The target is a bacterial toxin of the BrnT family.

Target sequence: MSELAFDWDDQKAKVNKRKHGISFVEAQTVFYDENARLRYDSDHSLDEERYILLGISSSLNLLVVCHIYREQDGIVRIISARKATKQEVKQYRSFSL

Starting minibinder sequence: MKKLKDLSDEEVYELAEKLVDEFSKGEDIPLAVFLLEAARLMKENGYPDGAYPRLVEIYEKRQQ

All structures and outcomes described here come from computation, and none has been measured in an experiment.

The first mutant, L31I, is predicted to bind far better than the starting design. In helix 2 of the binder, Leu31 only grazes the target's Glu34 and Ala36, and isoleucine grazes just Ala36. The gains are hydrogen bonds elsewhere: binder Arg40 to target Tyr69 through backbone, binder Tyr59 to the backbone of target Leu38, and binder Gln63 to target Arg37. The β-branched side chain may therefore act indirectly, by changing how the helices sit. This mutant becomes the working design.

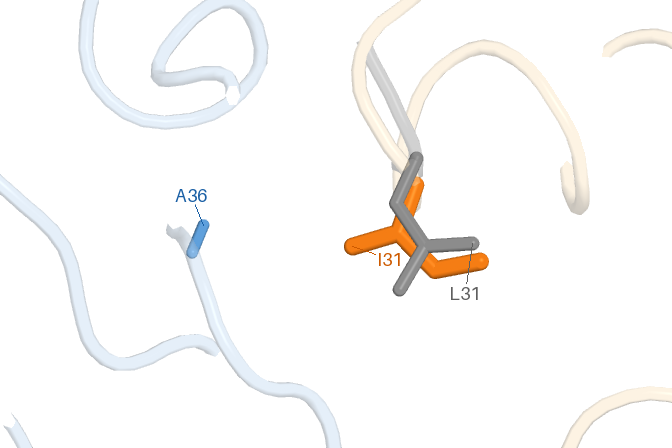
L31I beside target Ala36, with the old side chain in gray, the new one in orange and the target in blue. In every panel, a dashed line is a polar contact in that particular model; the text counts only contacts that most of the models share.

Y59F is computed to be strongly unfavorable. Tyr59, in binder helix 3, rests against target Leu38 and hydrogen-bonds to its backbone. Phenylalanine lacks only the hydroxyl, yet holds no lasting contact with the target, which suggests that the hydrogen bond also keeps the ring in place. Tyrosine stays.

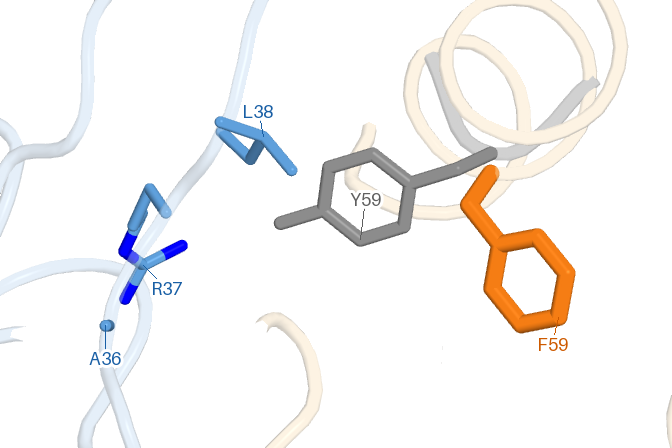
Y59F with target Ala36, Arg37 and Leu38.

K43Y is predicted to be harmless, though no improvement. Tyrosine lies against target Glu71 and Gln72 just as the helix 2 lysine does, so a positive charge seems dispensable here. Other contacts shuffle, with a backbone hydrogen bond to target Tyr69 passing from binder Arg40 to Leu36, for example. The working design keeps Lys43.

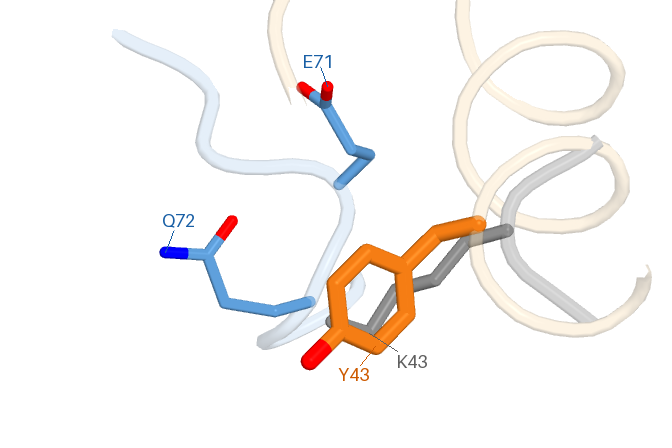
K43Y next to target Glu71 and Gln72.

A mutant combining L35M, K43E and E60N is expected to be a much weaker binder. In the working design, Leu35 brushes target Leu38, Lys43 meets target Glu71 and Gln72, and Glu60 lies along target Arg39 while hydrogen-bonding to the backbone of target Tyr40. The mutant cannot be placed reliably on the target and is dropped. Glutamate at 43 might repel Glu71, and the shorter asparagine might fall short of Tyr40, but neither effect is isolated.

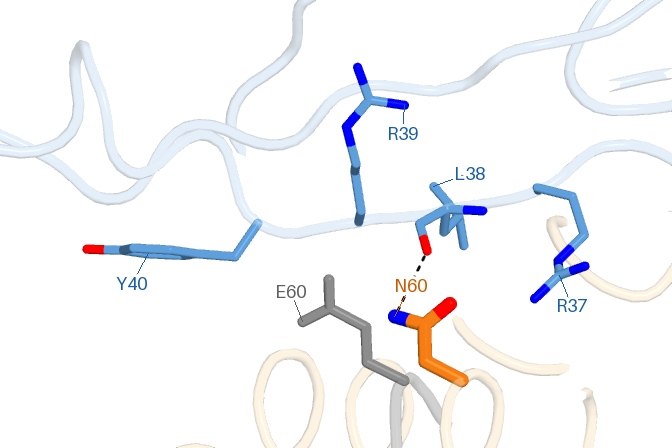
E60N with target Arg37, Leu38, Arg39 and Tyr40.

With D49P, predicted binding is essentially unchanged. Aspartate and proline both make only glancing contact with target Glu71 from this binder loop. The backbone hydrogen bond between binder Arg40 and target Tyr69 disappears at no evident net cost. The loop appears to tolerate a rigid residue, but the substitution is not adopted.

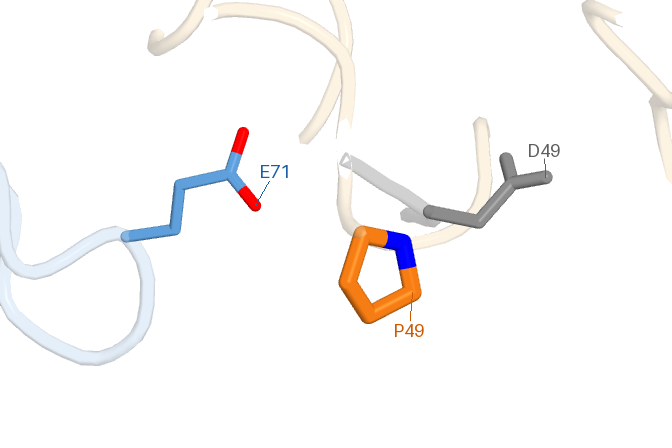
D49P near target Glu71.

Together, D28G, E37H and A39I are predicted to be very harmful. Beforehand, the binder's loop residue Asp28 has no stable partner, while in helix 2 Glu37 touches target Ser2 and Leu4, and Ala39 sits against target Tyr69. No dependable bound structure emerges afterward. Isoleucine could crowd Tyr69, histidine could fit poorly by the target's N-terminus, or glycine could loosen the loop. None of the three is kept.

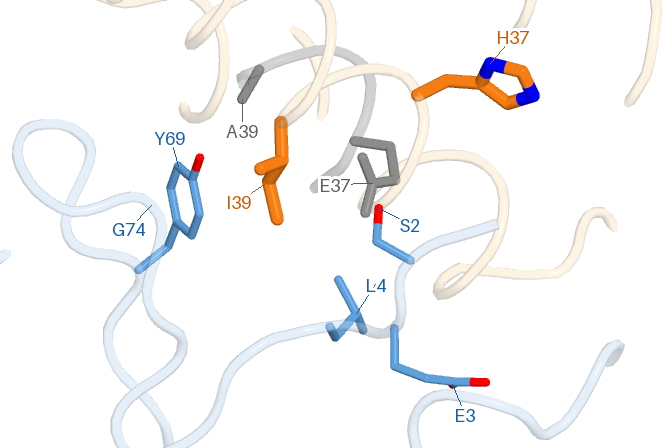
E37H and A39I with target Ser2, Glu3, Leu4, Tyr69 and Gly74.

The mutant carrying E37S, K43L and G50L is predicted to bind far worse. It alters binder residues that meet target Ser2 and Leu4 (Glu37), lean on target Glu71 and Gln72 (Lys43), and make a backbone hydrogen bond to Glu71 (Gly50). Its position on the target is too uncertain for new contacts to be read. Glycine allows backbone angles that leucine disfavors, so a distorted loop is one possible cause among several. The working design stands.

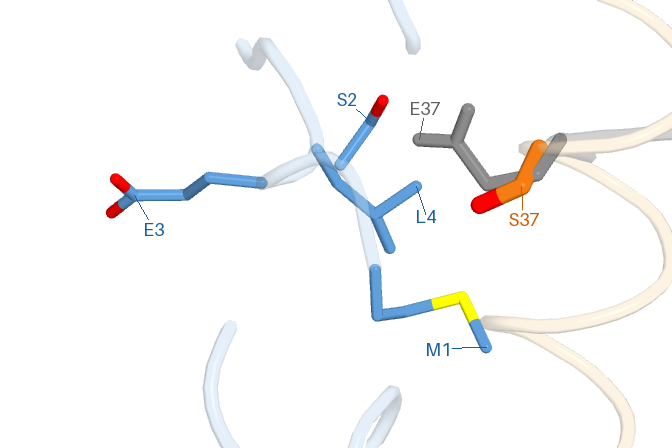
E37S beside target Met1, Ser2, Glu3 and Leu4.

R40K is computed to be neutral. Either residue at this helix 2 position makes the backbone hydrogen bond with target Tyr69. Both side chains are long and positively charged, and the interaction apparently has no need of arginine's guanidinium group. Arg40 remains in the binder.

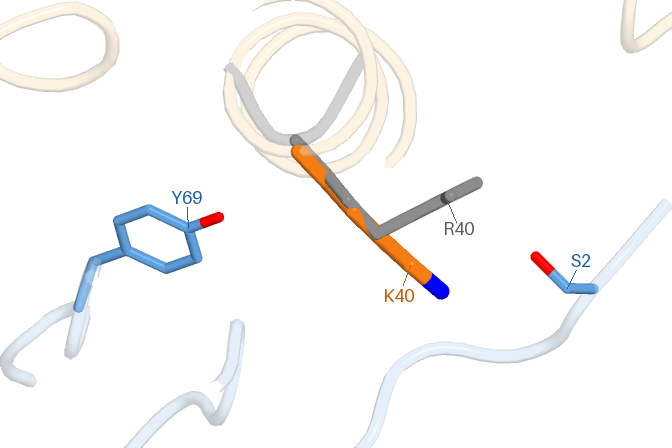
R40K with target Ser2 and Tyr69.

The Y59T mutant is expected to be a weaker binder and is set aside. Threonine gives up both the packing against target Leu38 and the hydrogen bond to its backbone, presumably because its hydroxyl cannot reach as far as tyrosine's. Meanwhile, binder Ile31 settles onto target Ala36 and binder Pro30 leaves target Asp33. The penalty is smaller than for phenylalanine, a difference the contacts do not clearly explain.

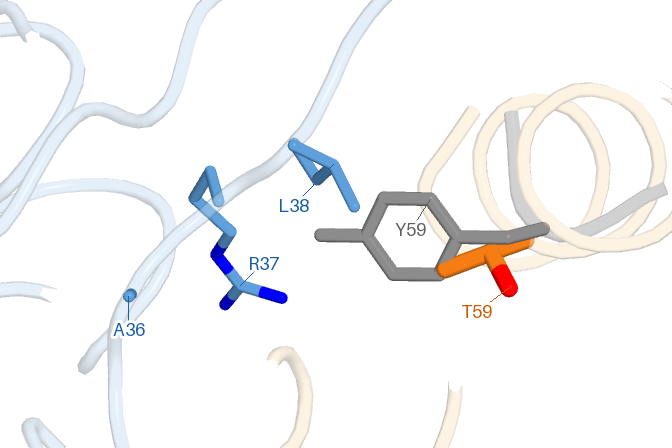
Y59T with target Ala36, Arg37 and Leu38.

P48D is predicted to be helpful. Pro48, in the binder loop ahead of helix 3, scarcely reaches target Glu71, and the aspartate has no persistent target contact at all. Its neighbor Asp49, however, now lies against Glu71. Bringing two acidic residues together is no obvious benefit, so the gain may instead reflect a loop freed from proline's constraint. P48D joins L31I in the working design.

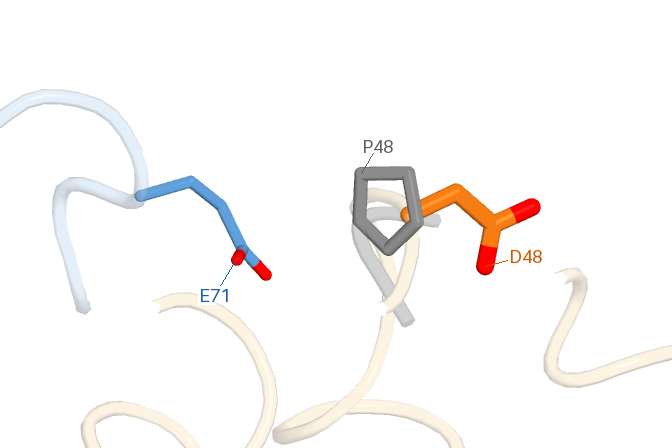
P48D near target Glu71.

The combination of F23H, I31Y and A32N is computed to be highly unfavorable. The binder loses the faint contacts of Phe23 with target Met1 and Ser2, and of Ile31 with target Ala36. Binder Ala32 nestles against target Phe31 and Leu53, whereas asparagine keeps Leu53 and hydrogen-bonds to the Phe31 backbone. Binder Glu37 and Asp49 also part from target Leu4 and Glu71, respectively. A larger, polar group in a hydrophobic spot may cost more than its hydrogen bond returns, though the other substitutions could share the blame. All are discarded.

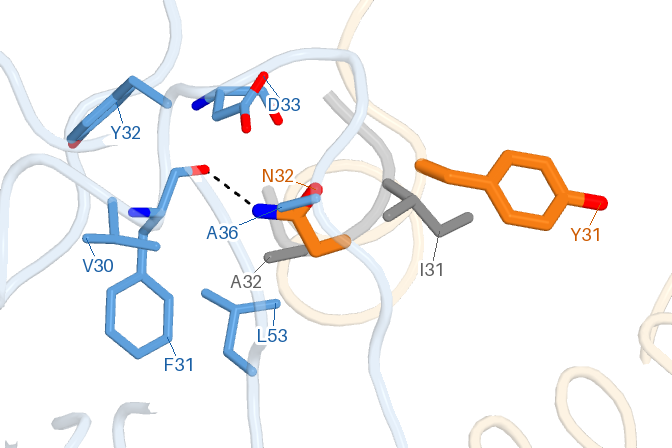
A32N and I31Y among target Val30, Phe31, Tyr32, Asp33, Ala36 and Leu53.

Introducing L36M, K43R and E60Q gives a mutant predicted to bind much worse, although each substitution is conservative. Binder Met36 touches the same target residues as leucine (Leu4, Phe31, Tyr69 and Val76) and adds a backbone hydrogen bond to Tyr69. Binder Gln60 preserves glutamate's contacts, and position 43 shifts from target Glu71 to Gln72. Elsewhere in the binder, Ala51 and Tyr52 gain contacts with Glu71, while Glu37 loses Leu4, and Ala39 and Arg40 lose Tyr69. A displaced helix 2 or the missing negative charge beside target Arg39 could be responsible. The working design is unchanged.

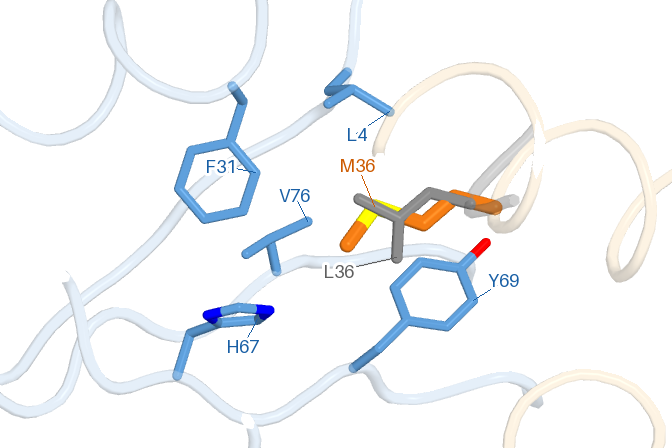
L36M among target Leu4, Phe31, His67, Tyr69 and Val76.

With F23Q, V33W and P53A, the design is expected to be a stronger binder. In helix 2, Val33 contacts target Leu4 and Tyr32. Tryptophan keeps both, extends to target Met1 and hydrogen-bonds to the backbone of target Ser2, as suits a broad ring with an NH donor. Binder Gln23 loses phenylalanine's light touch on Met1 and Ser2, and binder Ala53 skims only target Tyr51, where proline also skims Glu71. Among other shifts, binder Pro30 reaches Met1 and binder Tyr52 presses against target His67, while binder Glu37 leaves Leu4. Tryptophan is a plausible contributor, but no mutant tests it alone. All three substitutions enter the working design.

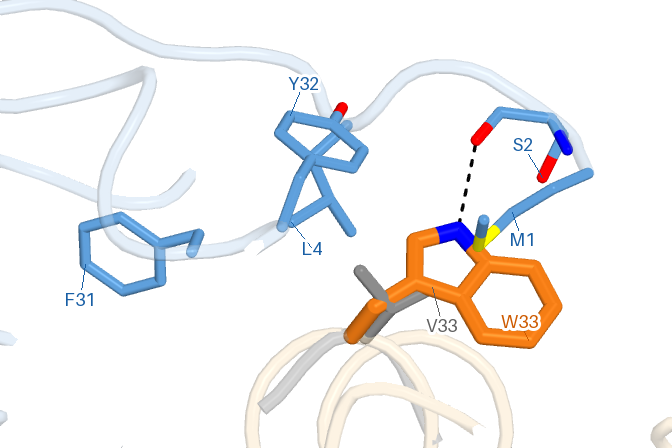
V33W with target Met1, Ser2, Leu4, Phe31 and Tyr32.

P30D is predicted to be severely harmful. Pro30, in the binder loop leading into helix 2, fits against target Met1, Tyr32, Asp33 and Glu34. Aspartate retains all but Met1 and gains a hydrogen bond to the Glu34 backbone, but it also puts a negative charge close to that glutamate. Repulsion, perhaps with the loss of proline's rigidity, likely outweighs the new bond. Proline is retained.

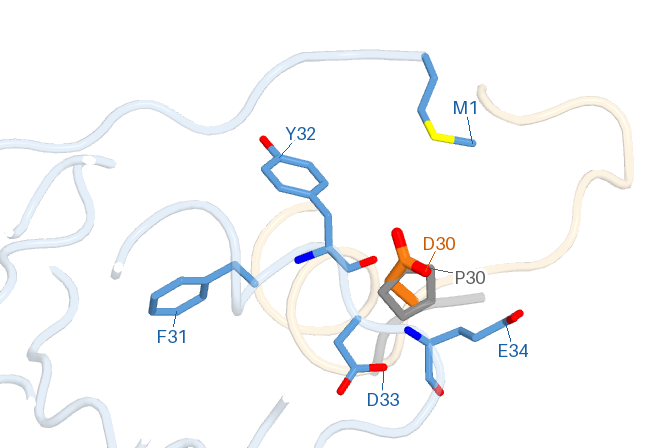
P30D with target Met1, Phe31, Tyr32, Asp33 and Glu34.

The A32I mutant is predicted to bind far worse. Isoleucine keeps alanine's contacts with target Phe31 and Leu53 and adds target Leu38, but binder Pro30 comes away from target Met1 and Tyr32. The extra bulk seems to prop this end of helix 2 off the surface. Since isoleucine is hydrophobic, size looks like the problem, which would also fit the earlier mutant containing A32N. The working design keeps alanine.

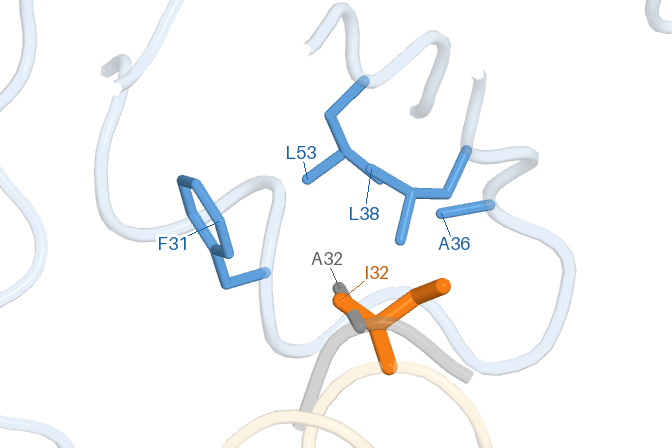
A32I among target Phe31, Ala36, Leu38 and Leu53.

A32W, L36N and E60W are together computed to be very unfavorable. They replace the binder's small alanine against target Phe31 and Leu53, its leucine among target Leu4, Phe31, Tyr69 and Val76, and its glutamate at target Arg39 and Tyr40. No trustworthy arrangement of the complex results, and the mutant is rejected. Crowding at 32, a polar amide in hydrophobic surroundings at 36 and lost polar interactions at 60 are all reasonable explanations, but they cannot be separated.

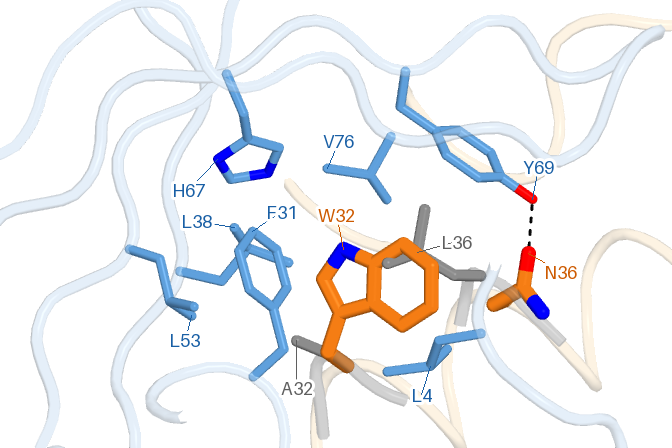
A32W and L36N with target Leu4, Phe31, Leu38, Leu53, His67, Tyr69 and Val76.

The best design overall carries F23Q, L31I, V33W, P48D and P53A. It is predicted to bind far better than the starting design, and its interface is modelled with confidence.

Final sequence: MKKLKDLSDEEVYELAEKLVDEQSKGEDIPIAWFLLEAARLMKENGYDDGAYARLVEIYEKRQQ

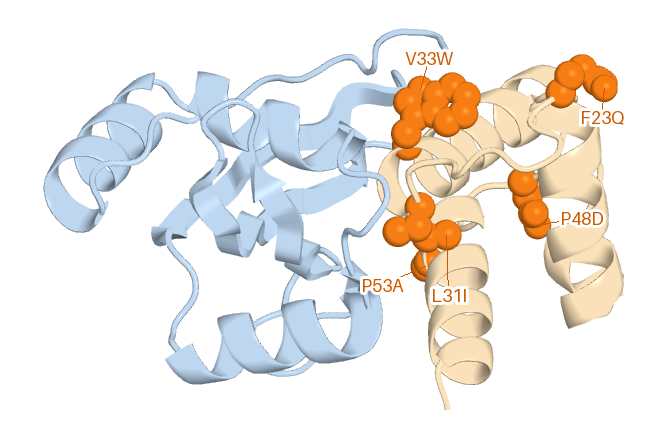
The final complex, with the target in pale blue, the binder in pale orange and the side chains that differ from the start as orange spheres.

The predictions favor a binder whose helix 2 matches the target's hydrophobic surface closely in size. That means a small alanine at 32 against target Phe31 and Leu53, and leucine at 36 among target Leu4, Phe31, Tyr69 and Val76. Position 33 has room for tryptophan, which reaches the target's N-terminus, although the evidence at 33 and 36 comes only from combined substitutions. Proline is preferred to aspartate at 30, and isoleucine to leucine at 31, despite how little the latter position touches the target.

On helix 3, the favored side chains pair packing with hydrogen bonds. The clearest case is binder Tyr59, which appears to need both ring and hydroxyl to engage the strand at target Leu38. Binder Glu60 bonds to the same strand at Tyr40 and is worth keeping, though it is never changed alone. The binder's Tyr52 (at target Leu38, Tyr51, His67 and Tyr69), Val56 (at Leu38 and Tyr51) and Gln63 (at target Arg37) complete this face but remain unvaried. Binder positions 40, 43 and 49 each tolerate the single substitution tried, and aspartate is favored over proline at 48.

The predictions argue against added bulk at binder position 32, a negative charge at 30 beside target Glu34, and losing the tyrosine at 59. They also caution against judging a substitution by its own new contacts, since an extra hydrogen bond or hydrophobic contact often accompanies worse predicted binding when neighboring residues lose their fit.